# Editing a Nanobody Against a Cupin Barrel Protein

The target is a Cupin 2 conserved barrel domain-containing protein from Actinomycetes.

Target sequence: MDKKSLTAAARQQLKLAASATSGRSSQTLYGGHTHSLRQTLIALTAGQSLAEHETHGEATLQVLTGTLILICGTNEWKGSPGDLLVIPSARHSVKAIDDAVFLLTVAK

Starting nanobody, numbered sequentially along the chain: EVQLVESGGGLVQPGRSLTLSCAASGFLSSYDSVGWYRQAPGKQRELVAAIFRRYINYADSVKGRFTISRDNAKNSIYLQMNSLRPEDTALYYCAAQKVSESDLYWGQGTQVTVSS

Predicted starting complex, target first:
Amino acid sequence: MDKKSLTAAARQQLKLAASATSGRSSQTLYGGHTHSLRQTLIALTAGQSLAEHETHGEATLQVLTGTLILICGTNEWKGSPGDLLVIPSARHSVKAIDDAVFLLTVAK
Amino acid sequence: EVQLVESGGGLVQPGRSLTLSCAASGFLSSYDSVGWYRQAPGKQRELVAAIFRRYINYADSVKGRFTISRDNAKNSIYLQMNSLRPEDTALYYCAAQKVSESDLYWGQGTQVTVSS
């Protein structure tokens, strides 16, 4: 199967996050150890976040639902559905303002 | 490492107001996010209000009625709850978080009951 509905996947991923103790869920939609490209769907319930980490390649974040903040040091970028955020190479984290789902794309 | 203790809960009639307080041990100013969550019996814990740096968010069900505030000098977080409804009945938790961490620190909760 080479086709996935991001709309349907986002709804399901948020349901999984809502039932998880951490309030977070993720699913790799494309990629793996043998691929240069990786796309991961991530859902955060309102108020949840992903801790700081560093990306060792080019990365983008597409907001599918909800509102989130991309944080790098003292800099912040608000993302709303339909926004594409280019992730800086420095350490960054993501905070969900309300229930949010985003697609993280990383090219190694 | 922060300890959070909520107070101010109680039994109130519909339409009345309550102010919840959350006292923090340690330096609240070192936390990027503070907030209030609530959990009604048999339901999952849900966000009520949060302050993340300069951003403030409210659950749709409480917008216009509840106000969150933070006083770093007093190491305290407040929730002003106006026009209370029976649906607001829940155990209310204070929470705090640093962006370097994924998990939140929680208080033990204070019960709010809105009933005639």

Every structure and outcome here is computed; none comes from measurement.

## 1. Mutant N57K

The binder's Asn57, in CDR2, rests against target Ile97 and hydrogen-bonds to its backbone. Is N57K affinity-enhancing, affinity-reducing or affinity-neutral?

Prediction: Affinity-reducing. The mutant cannot be placed reliably on the target, perhaps because lysine is too long to keep that close backbone bond. The starting design remains the incumbent, the best so far.

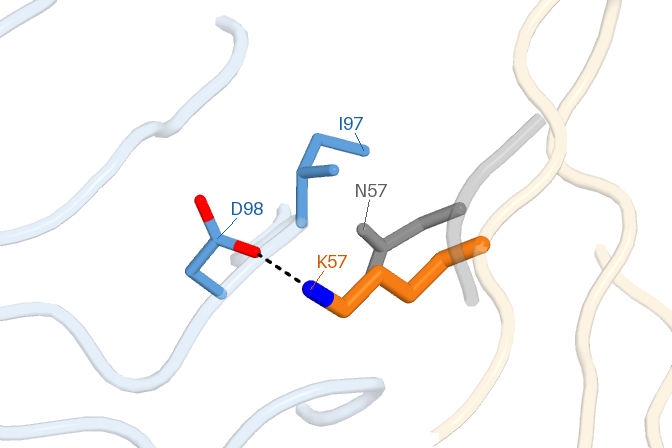
N57K beside target Ile97 and Asp98, with the old side chain gray, the new one orange and target residues blue. In every panel, a dashed line is a polar contact in that particular model; the text counts only contacts that most of the models share.

## 2. Mutant F52L

Phe52 in CDR2 lies against target Ile69, Ile71, Lys95 and Ile97. Statement: F52L would impair recognition of the target. True?

Prediction: Not true; recognition improves. Leu52 touches target Gly47, Lys95 and Ile97. Binder Asp32 gains packing and a salt bridge with Lys95, and binder Arg53 reaches Ile71. The smaller hydrophobic side chain may let its neighbours settle closer. F52L joins the incumbent.

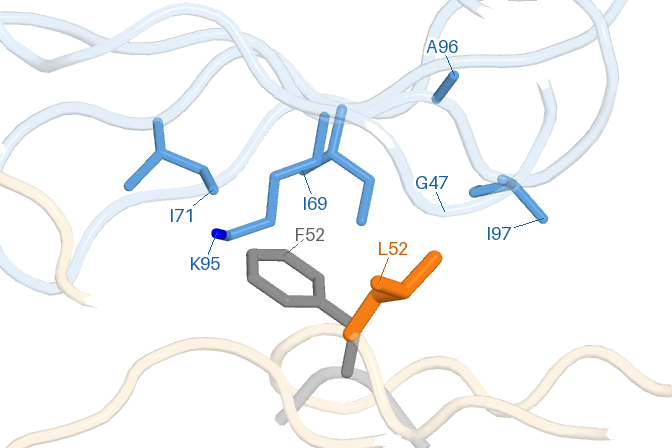
F52L among target Gly47, Ile69, Ile71, Lys95 and Ile97.

## 3. Mutant S100R

Ser100 in CDR3 only grazes target Ala51. Your budget covers only mutants that improve binding. Does S100R qualify?

Prediction: It doesn't; binding drops sharply, and no credible complex emerges. Serine's faint contact does not explain so large a loss.

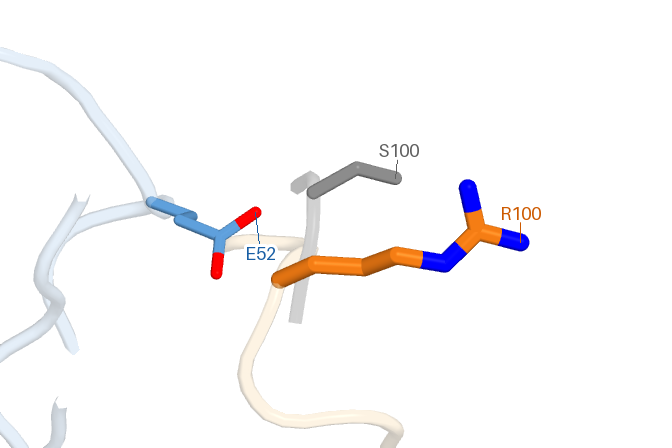
S100R near target Glu52.

## 4. Mutant L104Y

Leu104 in CDR3 brushes target Gln48. If the binder carried L104Y, would binding get stronger?

Prediction: No, it stays about the same. Tyr104 meets target Gly47 and hydrogen-bonds to its backbone, a gain that may merely offset the cost of displacing water. The incumbent keeps leucine.

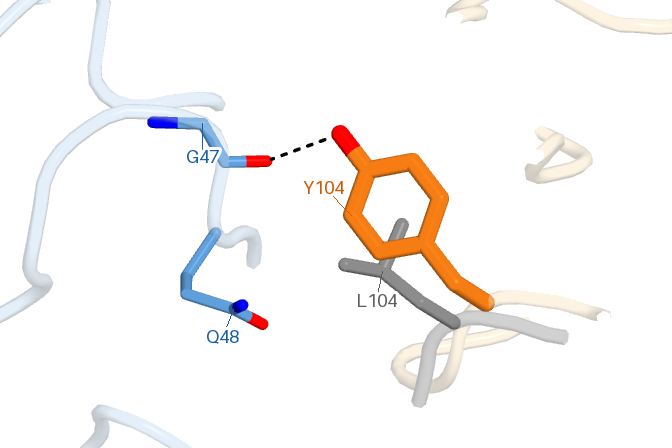
L104Y beside target Gly47 and Gln48.

## 5. Mutant Y55L

Tyr55 in CDR2 lies across target Ile69, Lys78 and Ile97. Is Y55L an edit you would regret ordering?

Prediction: Probably; binding gets much worse, with no dependable docking arrangement. Branched leucine may be unable to cover this surface as a flat ring does.

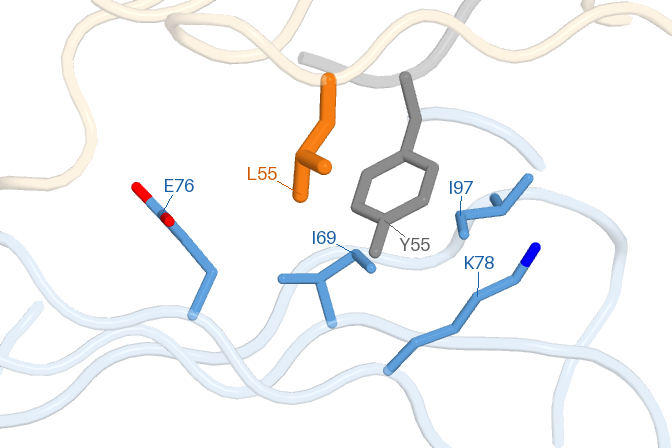
Y55L with target Ile69, Glu76, Lys78 and Ile97.

## 6. Mutant R53L

Arg53 in CDR2 touches target Ile71 and Glu76, forms a salt bridge with Glu76 and hydrogen-bonds to the Gly73 backbone. How would you categorise the effect of R53L on affinity?

Prediction: Strongly affinity-reducing, leaving the binder's placement uncertain. Leucine offers hydrophobic surface but probably lacks the reach and polar tip this site favors.

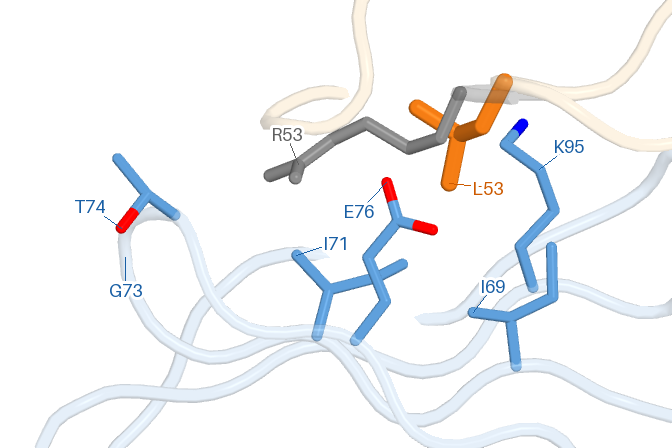
R53L near target Ile71, Gly73 and Glu76.

## 7. Mutant D32L

Asp32 in CDR1 sits against target Lys95 in a salt bridge. Statement: D32L would impair recognition. True?

Prediction: True, and severely. No convincing complex forms, most likely because leucine cannot pair with the lysine's positive charge.

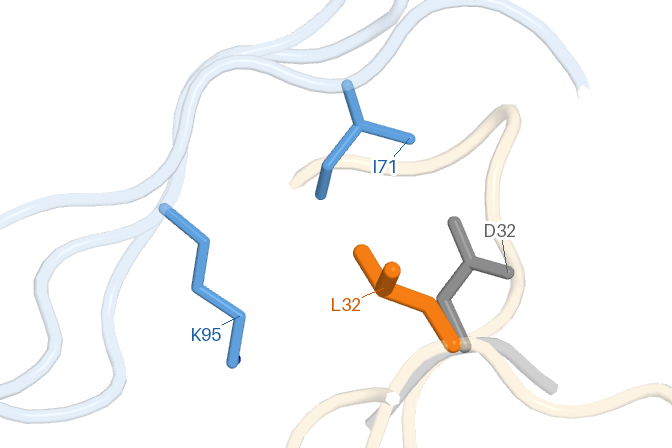
D32L beside target Ile71 and Lys95.

## 8. Mutant S102R

Ser102 in CDR3 leans on target Arg24 and hydrogen-bonds to it through the binder's backbone. It also bonds to the backbone of target Ala51. Does S102R merit a budget reserved for better binders?

Prediction: It doesn't; binding goes down. Arg102 touches both residues but brings its positive charge close to Arg24, so repulsion is a likely cause. Elsewhere, binder Val99 gains contact with target Ile71, while binder Asp32 and Leu52 lose target Lys95 and Gly47, respectively.

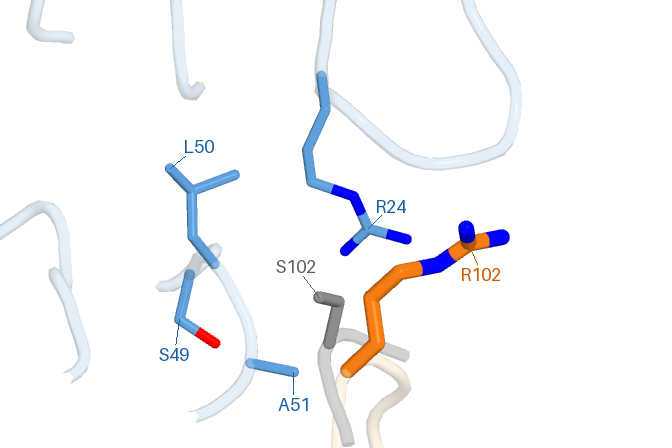
S102R with target Arg24, Ser49, Leu50 and Ala51.

## 9. Mutant Y55M

The incumbent's Tyr55 covers target Ile69, Lys78 and Ile97. Would carrying Y55M strengthen binding?

Prediction: No, it weakens greatly, and the mutant finds no clear position on the target. Flexible methionine fares like leucine, suggesting that hydrophobicity alone cannot replace the ring.

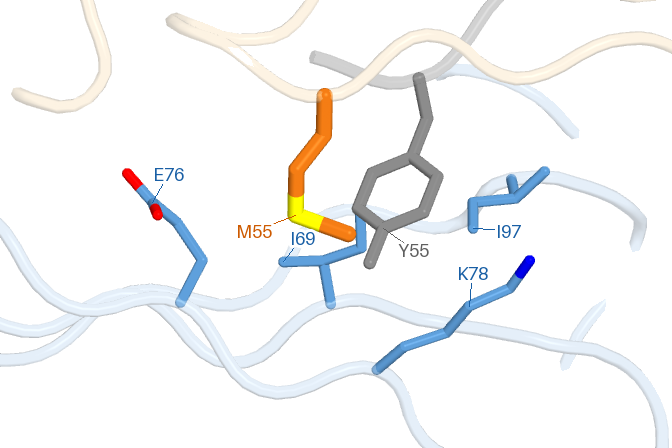
Y55M near target Ile69, Glu76, Lys78 and Ile97.

## 10. Mutant L52V

Binder Leu52 nestles against target Gly47, Lys95 and Ile97. Would you regret ordering L52V?

Prediction: Probably; binding is far worse, with no trustworthy bound structure. Valine is shorter and branches nearer the backbone, so it may fall short of the surface that leucine and phenylalanine both reach.

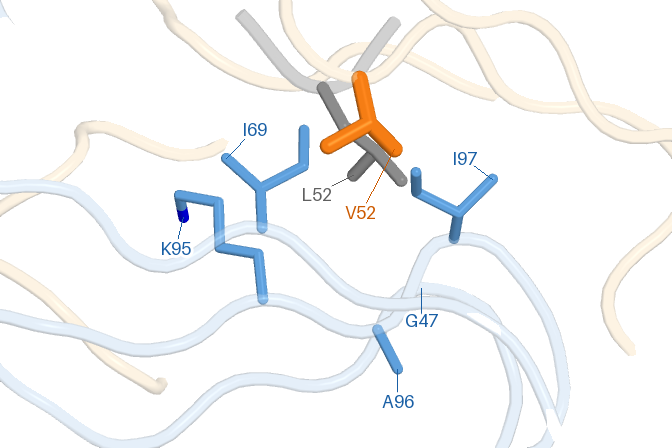
L52V among target Gly47, Ile69, Lys95 and Ile97.

## 11. Mutant D32Y

Binder Asp32 pairs its negative charge with target Lys95. Categorise D32Y: does it enhance affinity, reduce it or leave it unchanged?

Prediction: It reduces affinity greatly, and the binding arrangement is unresolved. A ring can lie along a lysine side chain, but that apparently cannot substitute for the salt bridge here.

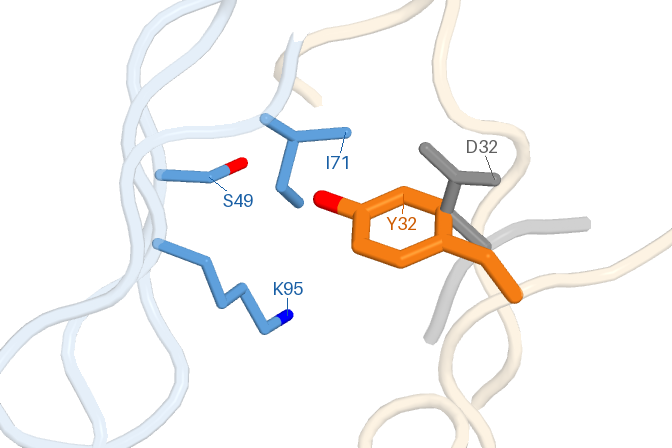
D32Y with target Ser49, Ile71 and Lys95.

## 12. Mutant R53A

Binder Arg53 spans target Ile71, the Gly73 backbone and the charged Glu76. Statement: R53A would impair recognition. True?

Prediction: True; recognition suffers badly, and no reliable complex appears. Alanine removes both the long stem and the polar tip, so this mutant cannot show which matters more.

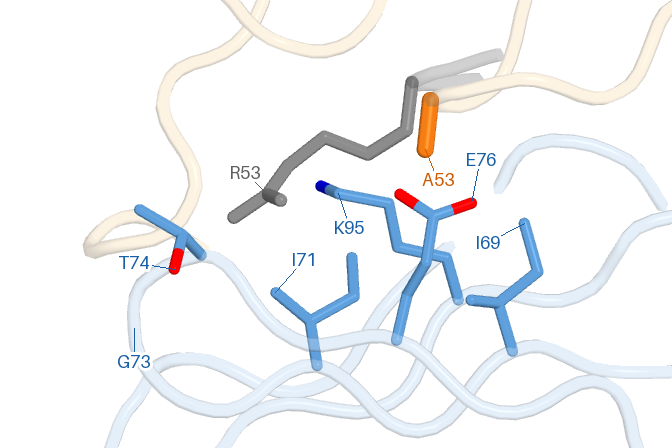
R53A beside target Ile71, Gly73 and Glu76.

## 13. Mutant N57T

Binder Asn57 contacts target Ile97 and hydrogen-bonds to its backbone. You can pay only for improved binding. Does N57T qualify?

Prediction: It qualifies; binding goes up. Thr57 makes the same contacts, so they do not explain the gain, though its less flexible side chain may hold them more readily. The incumbent now carries F52L and N57T.

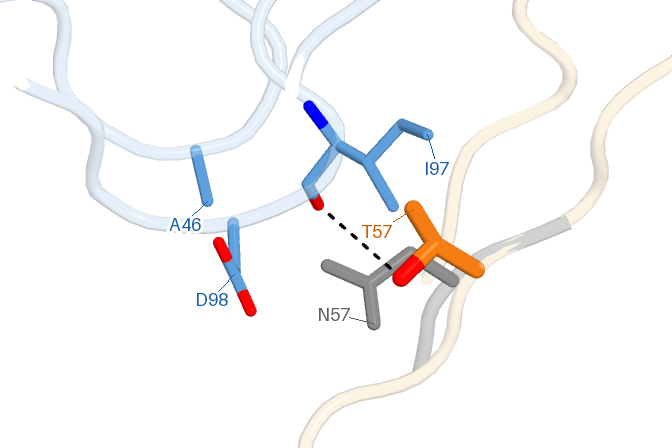
N57T near target Ala46, Ile97 and Asp98.

## 14. Mutant V99N

Val99 in CDR3 rests on target Glu52, and their backbones share a hydrogen bond. If the binder carried V99N, would it bind more strongly?

Prediction: Yes, binding gets stronger. Asn99 keeps those contacts and adds hydrogen bonds to target Glu52 and Ser93. Its amide seems to satisfy polar groups that valine cannot. V99N joins the incumbent.

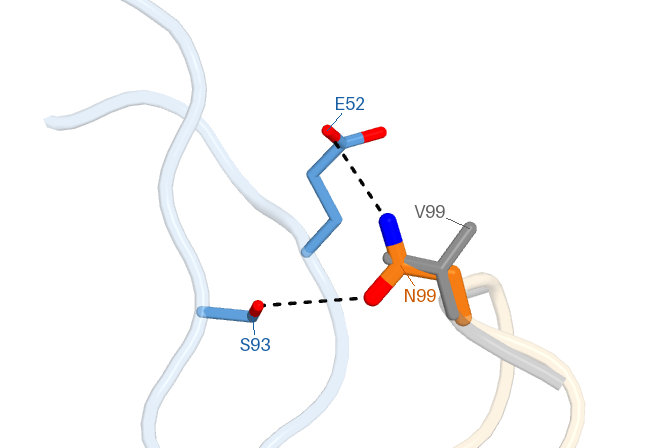
V99N beside target Glu52 and Ser93.

## 15. Mutant Y55H

Binder Tyr55 still lies over target Ile69, Lys78 and Ile97. Binding-wise, is Y55H an order you would regret?

Prediction: Not really; binding is essentially unchanged. His55 retains Ile69 and Ile97 but gives up Lys78. Set beside the leucine and methionine results, this suggests that a flat aromatic ring is what counts. The incumbent keeps tyrosine.

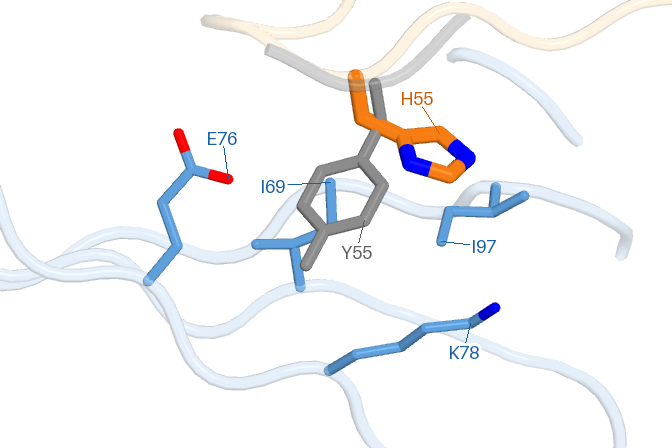
Y55H with target Ile69, Glu76, Lys78 and Ile97.

## 16. Mutant S100A

Binder Ser100 makes only glancing contact with target Ala51. Is S100A affinity-enhancing, affinity-reducing or affinity-neutral?

Prediction: Strongly affinity-reducing. Ala100 settles against Ala51, and binder Glu101 gains a salt bridge to target Arg91, but binder Asp32 and Ser33 both lose their hold on target Lys95. Since large and small replacements both fare badly, serine may support a loop shape that aligns the wider interface.

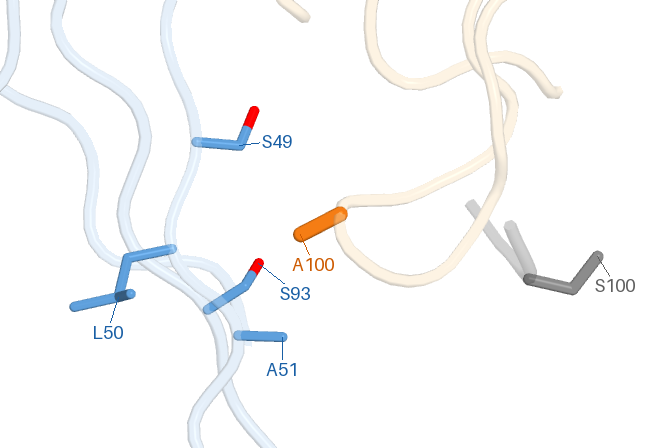
S100A near target Ser49, Leu50, Ala51 and Ser93, with the old binder laid onto the new pose.

## 17. Mutant D32Y

In the incumbent, which now includes N57T and V99N, Asp32 still forms its salt bridge with target Lys95. Statement: D32Y would impair recognition in this background. True?

Prediction: True; recognition is again far worse, with no well-defined complex. The gains elsewhere apparently cannot make up for losing the charge pair.

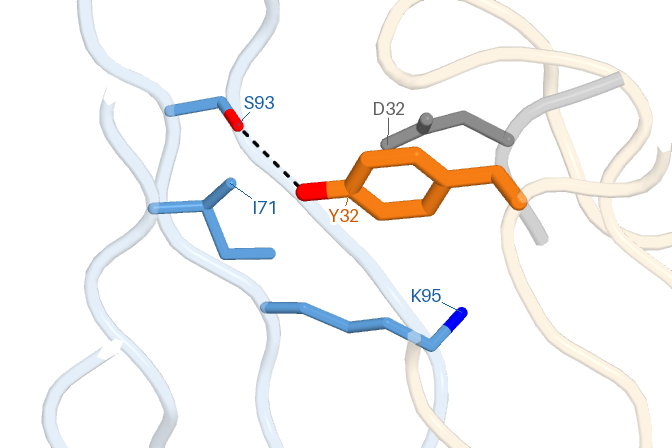
D32Y beside target Ile71, Ser93 and Lys95.

## 18. Mutant R53Y

Binder Arg53 now touches target Ile71 and Glu76 without a salt bridge, and hydrogen-bonds to the Gly73 backbone. With funds only for stronger binders, does R53Y qualify?

Prediction: It doesn't; binding goes down. Tyr53 lies against target Ile71, Glu76 and Lys95, but the Gly73 bond disappears. Binder Asp32 also loses Lys95, and binder Gln97 no longer presses against target Ser49. The ring seems to preserve local packing while disturbing the polar contacts.

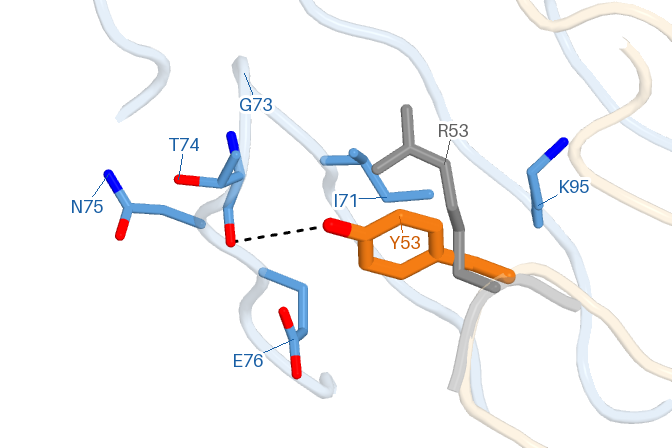
R53Y among target Ile71, Gly73, Glu76 and Lys95.

## The resulting design

The best design carries F52L, N57T and V99N. It is predicted to bind far better than the starting nanobody, with a confidently modelled interface.

Final sequence: EVQLVESGGGLVQPGRSLTLSCAASGFLSSYDSVGWYRQAPGKQRELVAAILRRYITYADSVKGRFTISRDNAKNSIYLQMNSLRPEDTALYYCAAQKNSESDLYWGQGTQVTVSS

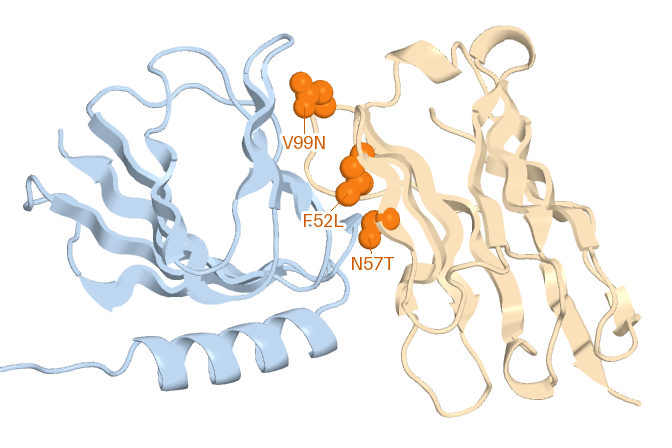
The whole final complex, with the target pale blue, the binder pale orange and the side chains changed by F52L, N57T and V99N as orange spheres.

## What this target wants from a binder

Around target Ile69, Ile71 and Ile97, the predictions favor closely fitted CDR2 side chains: medium-sized leucine at binder position 52, an aromatic ring at 55, and compact threonine at 57 to bond with the target backbone. Arginine is preferred at 53, where it combines packing with a bond to target Gly73.

Polar contacts surround this patch. Target Lys95 pairs with binder Asp32 and hydrogen-bonds to binder Ser33 and Gln97. In CDR3, the predictions favor asparagine at 99, facing target Glu52 and Ser93, and serine at 100 and 102. Binder Arg54 and Asp103 form salt bridges with target Glu76 and Arg24, respectively, although no edit tests them.

The predictions argue against replacing the binder's Asp32 with bulky neutral residues, shrinking position 52 to valine, removing the ring at 55, or placing long, positive side chains at 57, 100 or 102. They also warn against treating a lightly contacting residue such as Ser100 as free to change, and against new contacts that come at the expense of the network around target Lys95.